User: What surface does this 73-residue minibinder cover on its target, a cyclophilin-like domain-containing protein from Pseudomonadota?

Target: MNDAHQTAYFTANGQTFDIQLENNPTAQAFAELLPLDLTMRDHLNNEKFAALPNALPRQDQTAGYIQTGDIMLYQGGTLVVFYECFTSSYRYTRIGKINNPDQLKQALGRKDVQVKLTIE

Starting binder: GYIAWAESMVEGLMNPEAKKMGKLLAKKLKKKMKKIKSAKKAQELANDFWSAMMIYDRSGDTKEAEELYKKLN

Here is the predicted structure of the unmutated complex.
């Protein structure tokens, strides 16, 4: 049912971004974990990641072309937020996408970042 | 708590040498995780493992994996 796209919110360093969640079991399960406070760690200047408190359902696909703001699940237990565009052969399950990601990289910074994930 | 099974994370690796090291480290990680009571500390250790293994897998840089090996022994 296409009207089940939920909006979640990603807050880092005082900036809040809207997430358009995917319409899939993974995104549904992710939404049920919210609210979450996570320390997200940088990886290779193109993504932030954090271990989730629960494993989520997987429907893994090769990422292909990644865009800034893509939010994906790695191997059931790792949340990944991308802030660069690039091609990847790694397999992920899509969770959602930040709608207006222009300031996302700046909000995330280079180091560990405290992120609040909420739903409303 | 914070658990993605480390063996599941190793499943996604593409570099055979990183995968071999990841299997070893995953065993040690799971044993250490049983002793951790703080959710924050458990997340931090899981993040250490992910970072070390993905860097090794993607770039061949073993420094974080070697540091983690020492931390888990």
């Amino acid at each position: 049912m296409n009207d089940a796209h939920q909006t979640a919110y990603f807050t880092a360093n005082g900036q809040t971004f809207d997430i358009q969640l995917e319409n899939n079991p993974t995104a549904q399960a992710f939404a049920e974990l919210l609210p979450l406070d996570l320390t997200m760690r940088d990886h290779l200047n193109n993504e932030k990641f954090a271990a989730l408190p629960n494993a989520l359902p997987r429907q893994d696909q090769t990422a292909g072309y990644i865009q800034t703001g893509d939010i994906m699940l790695y191997q059931g237990g790792t949340l990944v937020v991308f802030y660069e565009c690039f091609t990847s052969s790694y397999r992920y399950t899509r969770i959602g996408k930040i709608n207006n990601p222009d300031q996302l990289k700046q909000a995330l910074g280079r180091k560990d970042v405290q992120v609040k994930l909420t739903i409303e | 708590g914070y658990i993605a099974w480390a063996e599941s994370m190793v499943e996604g690796l593409m570099n055979p040498e990183a995968k071999k090291m990841g299997k070893l480290l995953a065993k040690k990680l799971k044993k250490k995780m049983k002793k951790i009571k703080s959710a924050k500390k458990a997340q931090e250790l899981a993040n250490d493992f992910w970072s070390a293994m993905m860097i090794y897998d993607r770039s061949g840089d073993t420094k974080e994996a070697e540091e983690l090996y020492k931390k888990l022994n």

Advisor: Its first and third helices cover strands bearing the target's His43, Phe49 and Tyr74, plus loops around Gln75 and Tyr90. All structures and outcomes here are computed, not measured.

User: The first trial is L13V. Binder Leu13, in a loop, grazes target Tyr74. Is binding better, worse or the same?

Advisor: Worse, by prediction, so the starting design remains the parent. Val13 makes no steady contact, and neighbouring Met14 leaves target Tyr90. The shorter, branched side chain may unsettle the loop.

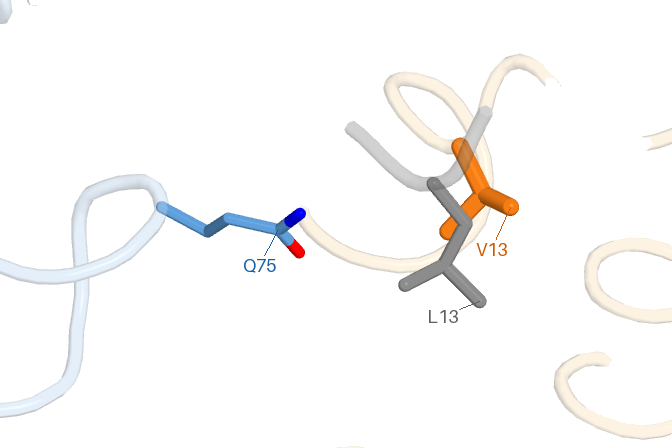
L13V near target Gln75, with the old side chain gray, the new one orange and target residues blue. In every panel, a dashed line is a polar contact in that particular model; the text follows the consensus of the predictions, so the two can differ.

User: Binder Ser51, in helix 3, rests on target Phe49. How does S51N affect the bound state?

Advisor: It is predicted to be stabilised, making this the parent. Asn51 keeps that contact and hydrogen-bonds to target His43, probably through its longer reach.

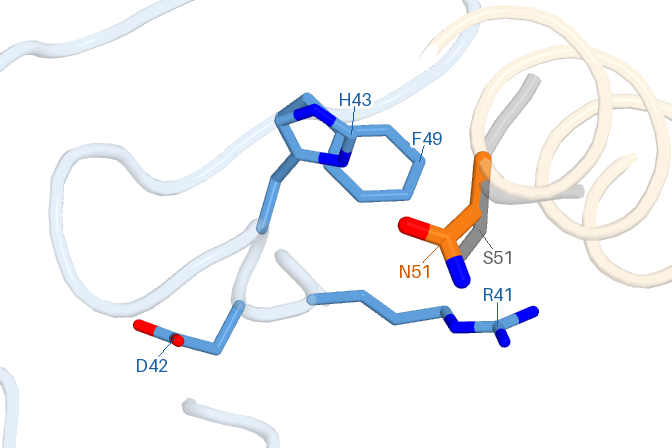
S51N beside target His43 and Phe49.

User: In helix 1, Ser8 hydrogen-bonds to target Arg58 and Gln75, while Gly12 skims target Tyr74, Gln75 and Tyr90. Is S8Q+G12R stronger or weaker?

Advisor: Much weaker in the prediction, with no reliable placement. Larger side chains may not fit here, though neither change is isolated.

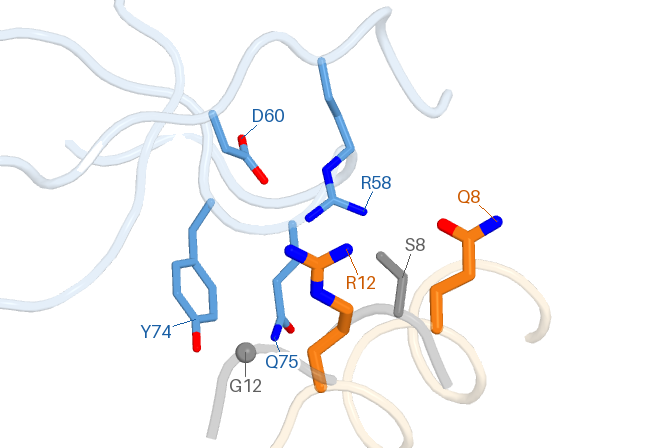
S8Q+G12R with target Arg58, Tyr74 and Gln75.

User: Trp5, in helix 1, lies against target Gly77. Does W5R disrupt association?

Advisor: No, predicted association is about the same, and the parent stays. Arg5 packs against target Ala55 and Gly77 and hydrogen-bonds to the Leu52 and Gly77 backbones. The binder shifts and loses other contacts, perhaps cancelling the gain.

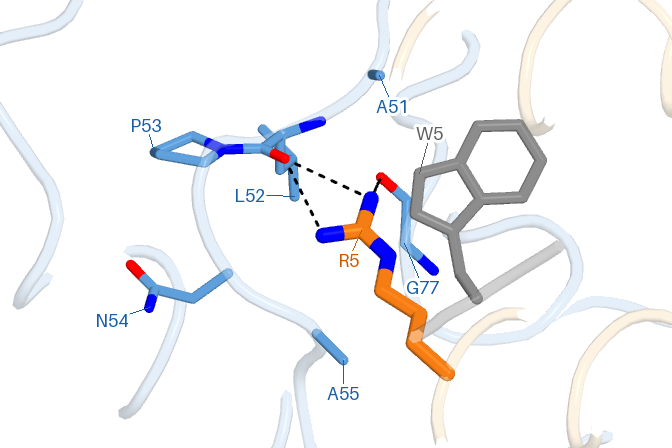
W5R near target Leu52, Ala55 and Gly77.

User: W5I+N47Q replaces that tryptophan and helix 3's Asn47, which touches target Arg41 and Phe49 and bonds to Ala51's backbone. Does it attach better?

Advisor: No, it is predicted to attach far less well. Ile5 touches target Ala55, and Gln47 only Ala51. The lost hydrogen bond may matter, but either change could be responsible.

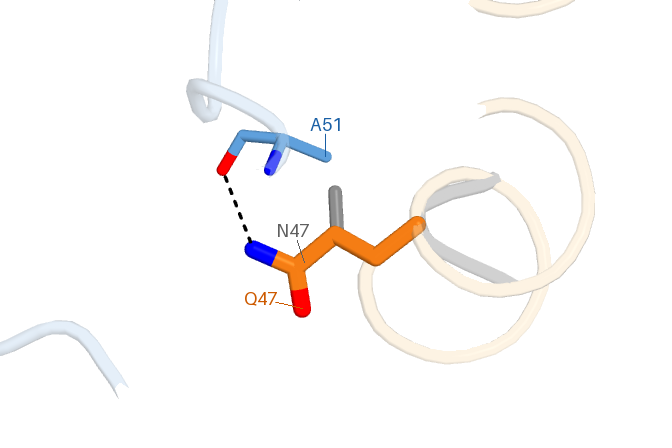
N47Q beside target Ala51.

User: The binder's loop residue Met14 leans on target Ser89 and Tyr90. Is binding lost with M14Q?

Advisor: Yes, predicted binding declines sharply. Gln14 touches target Tyr90 and bonds to Arg91's backbone, but the binder shifts, losing backbone bonds to target Tyr74 and Gln75. Those losses may outweigh the gain in this parent.

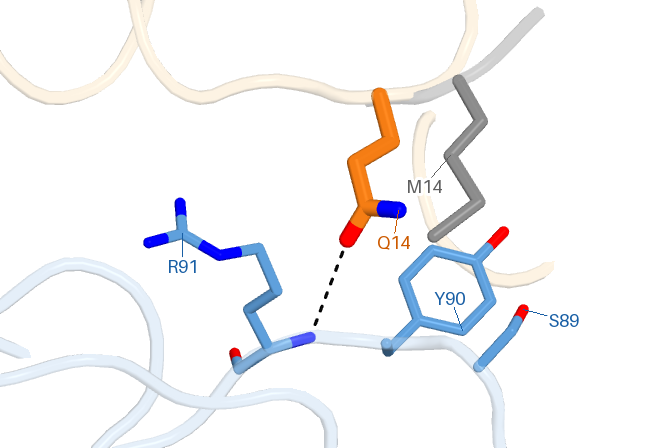
M14Q with target Ser89, Tyr90 and Arg91.

User: Binder Met9 packs against and hydrogen-bonds to target Tyr74, as Asp57 does with target Tyr90. How does M9L+D57L compare?

Advisor: Far worse, with no dependable pose predicted. Leucine cannot replace aspartate's side-chain hydrogen bonding, a possible cause, though Leu9 may contribute.

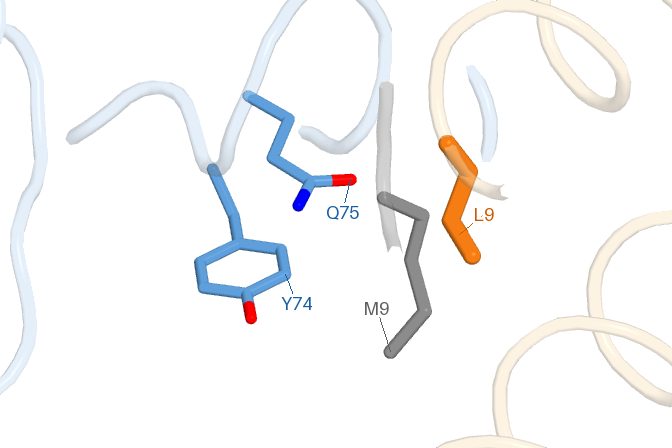
M9L beside target Tyr74 and Gln75.

User: Met54, in helix 3, contacts target Tyr74 and Tyr90. What does M54F do to the bound state?

Advisor: It is greatly destabilised in the model, although Phe54 reaches target His43, Phe49, Tyr74, Thr78 and Val80. Binder Trp50 already uses most of that patch, so crowding may explain the accompanying shift in pose.

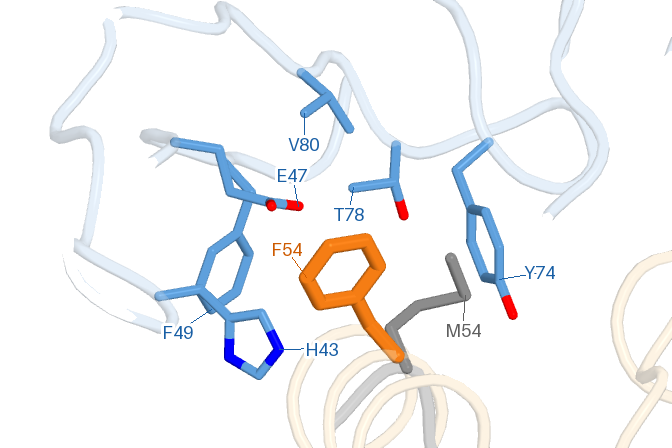
M54F among target His43, Phe49, Tyr74, Thr78 and Val80.

User: Trp50 itself covers target His43, Phe49, Tyr74 and Thr78. Is W50F stronger or weaker?

Advisor: Much weaker, as predicted. The binder shifts and Phe50 holds no steady contact. Its smaller ring probably leaves the patch underfilled in this parent.

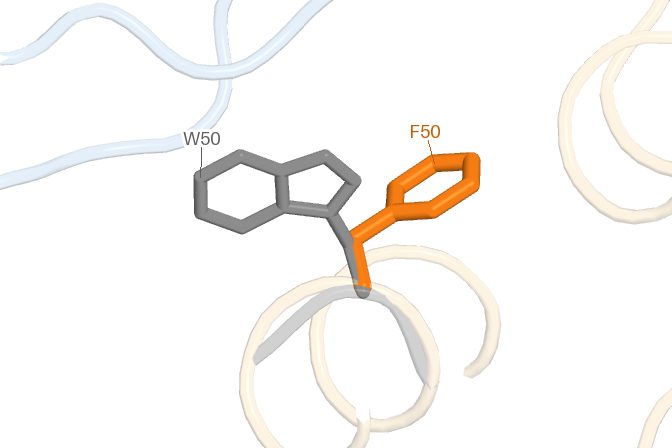
W50F, with no target residue close enough to draw.

User: Binder Trp5 still touches target Gly77, and Leu13 brushes target Tyr74. Does W5R+L13M disrupt association?

Advisor: No, predicted association is promoted, and this becomes the parent. The binder shifts, Arg5 makes its earlier backbone bonds, and Gly12's backbone bonds to target Gln75. Since W5R alone is neutral, Met13 seems to matter, perhaps jointly with Arg5. Its faint contacts with target Tyr74 and Gln75 don't explain why.

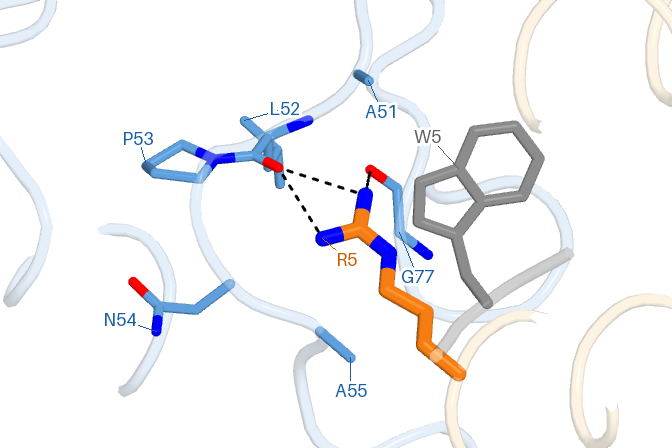
W5R near target Leu52, Ala55 and Gly77.

User: Binder Asn51 sits on target Phe49, and Met54 now on Phe49 and Tyr74. Does N51L+M54F attach better?

Advisor: No, far less well, with no convincing pose predicted. Phe54 may again crowd Trp50, or losing the polar amide may hurt.

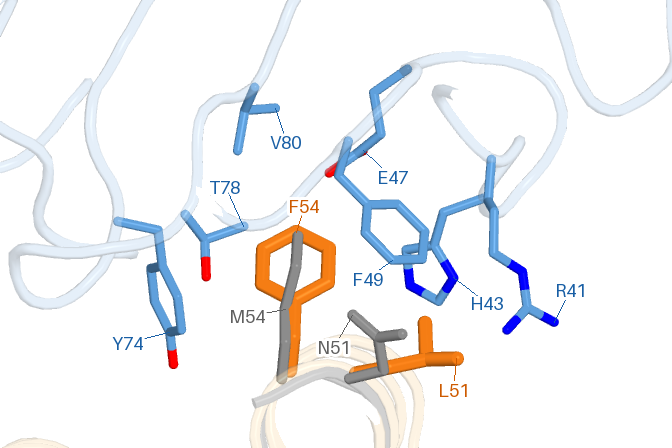
N51L+M54F near target His43, Phe49 and Tyr74.

User: Binder Arg5 bonds to the backbones of target Leu52 and Gly77. Is binding lost with R5Y?

Advisor: Yes, predicted binding falls steeply, leaving no trustworthy pose. Tyrosine probably cannot reproduce arginine's flexible reach and multiple hydrogen bonds.

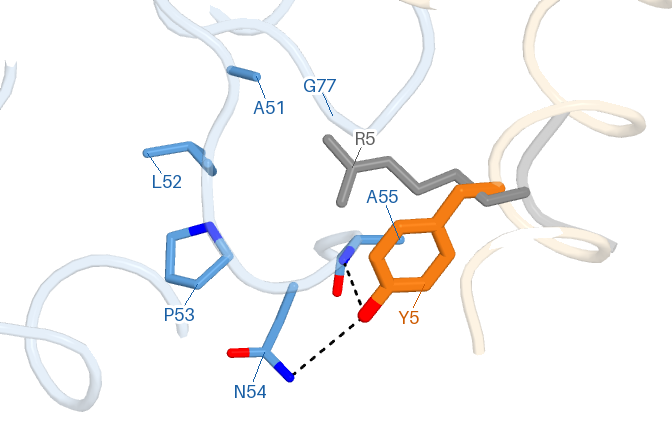
R5Y near target Leu52, Ala55 and Gly77.

User: Asp57, in helix 3, now hydrogen-bonds to target Tyr74 and, through its backbone, Tyr90. Is D57R better, worse or the same?

Advisor: Far worse by prediction, without a settled pose. The site likely suits a short hydrogen-bond acceptor, and arginine is a long, positive donor.

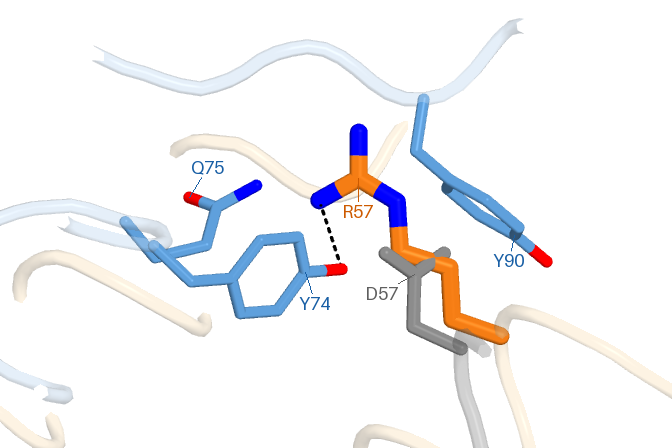
D57R with target Tyr74, Gln75 and Tyr90.

User: Binder Met14 now touches target Ser89, Tyr90 and Arg91. How does M14Q affect this parent's bound state?

Advisor: It is stabilised in the model, and the change is kept. Gln14 bonds to the backbones of target Ser89 and Arg91 while packing against Tyr90 and Arg91. The pose adopted with Arg5 and Met13 probably positions the amide better than before.

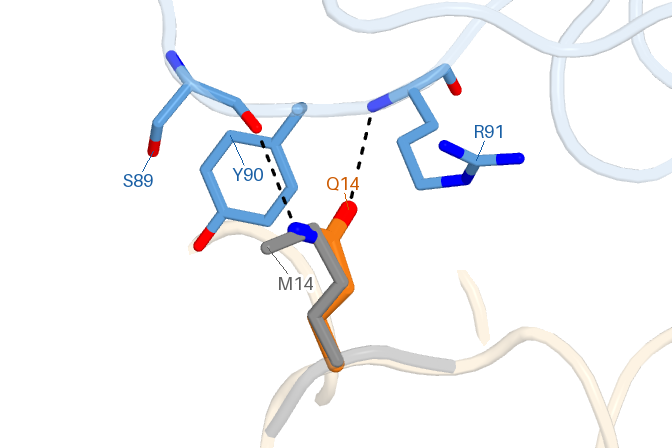
M14Q with target Ser89, Tyr90 and Arg91.

User: Binder Gly12's backbone bonds to target Gln75, and Met54 lies on target Phe49 and Tyr74. Is G12D+M54I stronger or weaker?

Advisor: Predicted to be much weaker, with no credible placement. Position 12 may lack room for a side chain, or branched isoleucine may fit poorly.

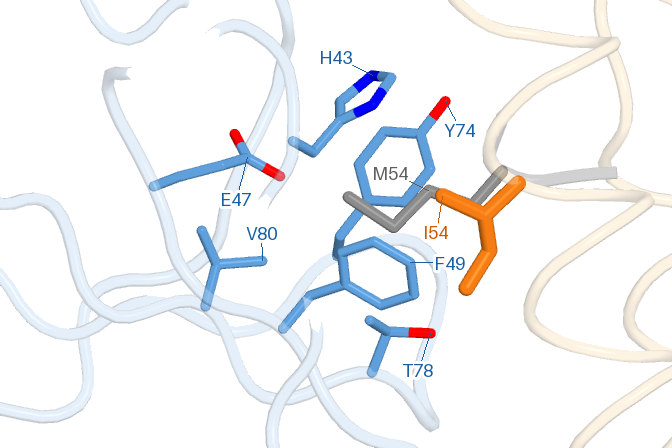
M54I near target His43, Phe49 and Tyr74.

User: Binder Trp50 now touches only target Ala51, while Met54 retains Phe49 and Tyr74. Does W50F+M54F disrupt association?

Advisor: No, association is predicted to improve, and both are kept. Phe50 stays on target Ala51, while Phe54 spans His43, Phe49, Tyr74, Thr78 and Val80. Shrinking one residue plausibly makes room for the other. Each fares badly alone, but on an earlier parent, so their interdependence remains an inference.

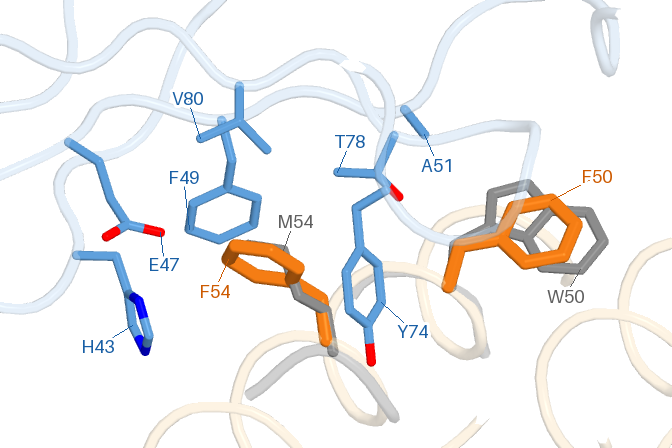
W50F+M54F with target His43, Phe49, Ala51, Tyr74, Thr78 and Val80.

User: Which design is best overall?

Advisor: That one, carrying W5R+L13M+M14Q+W50F+S51N+M54F. Its predicted binding is far better than the start's, with a confidently modelled interface.

Final binder: GYIARAESMVEGMQNPEAKKMGKLLAKKLKKKMKKIKSAKKAQELANDFFNAMFIYDRSGDTKEAEELYKKLN

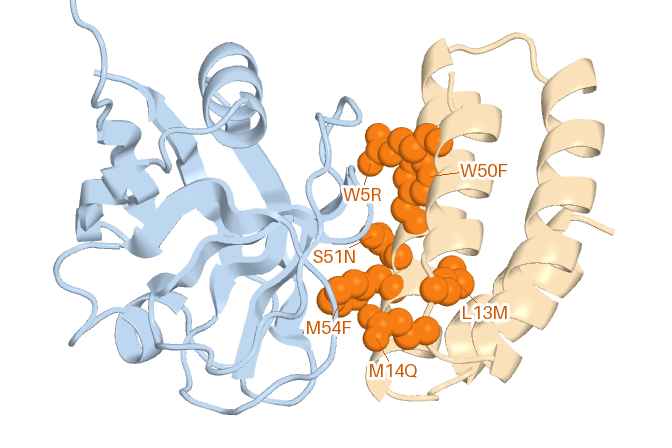
The whole final complex, target pale blue and binder pale orange, with changed side chains as orange spheres.

User: What does this target want from a binder?

Advisor: The predictions favor an aromatic ring on the target's Phe49 and Tyr74 patch, supplied by binder Phe54 with Phe50 and Asn51 alongside. Around it, they favor hydrogen bonds to the target's backbone from Arg5, accompanied by Met13, and from Gln14 once that pair is present. Binder Asp57 suits target Tyr74, while binder Arg58 and Glu64 form salt bridges with target Glu47 and Arg41, respectively.

They disfavor Val13, Tyr5, Arg57 and Phe54 beside Trp50. Enlarging Ser8 or Gly12 also looks risky, though the evidence comes only from paired changes.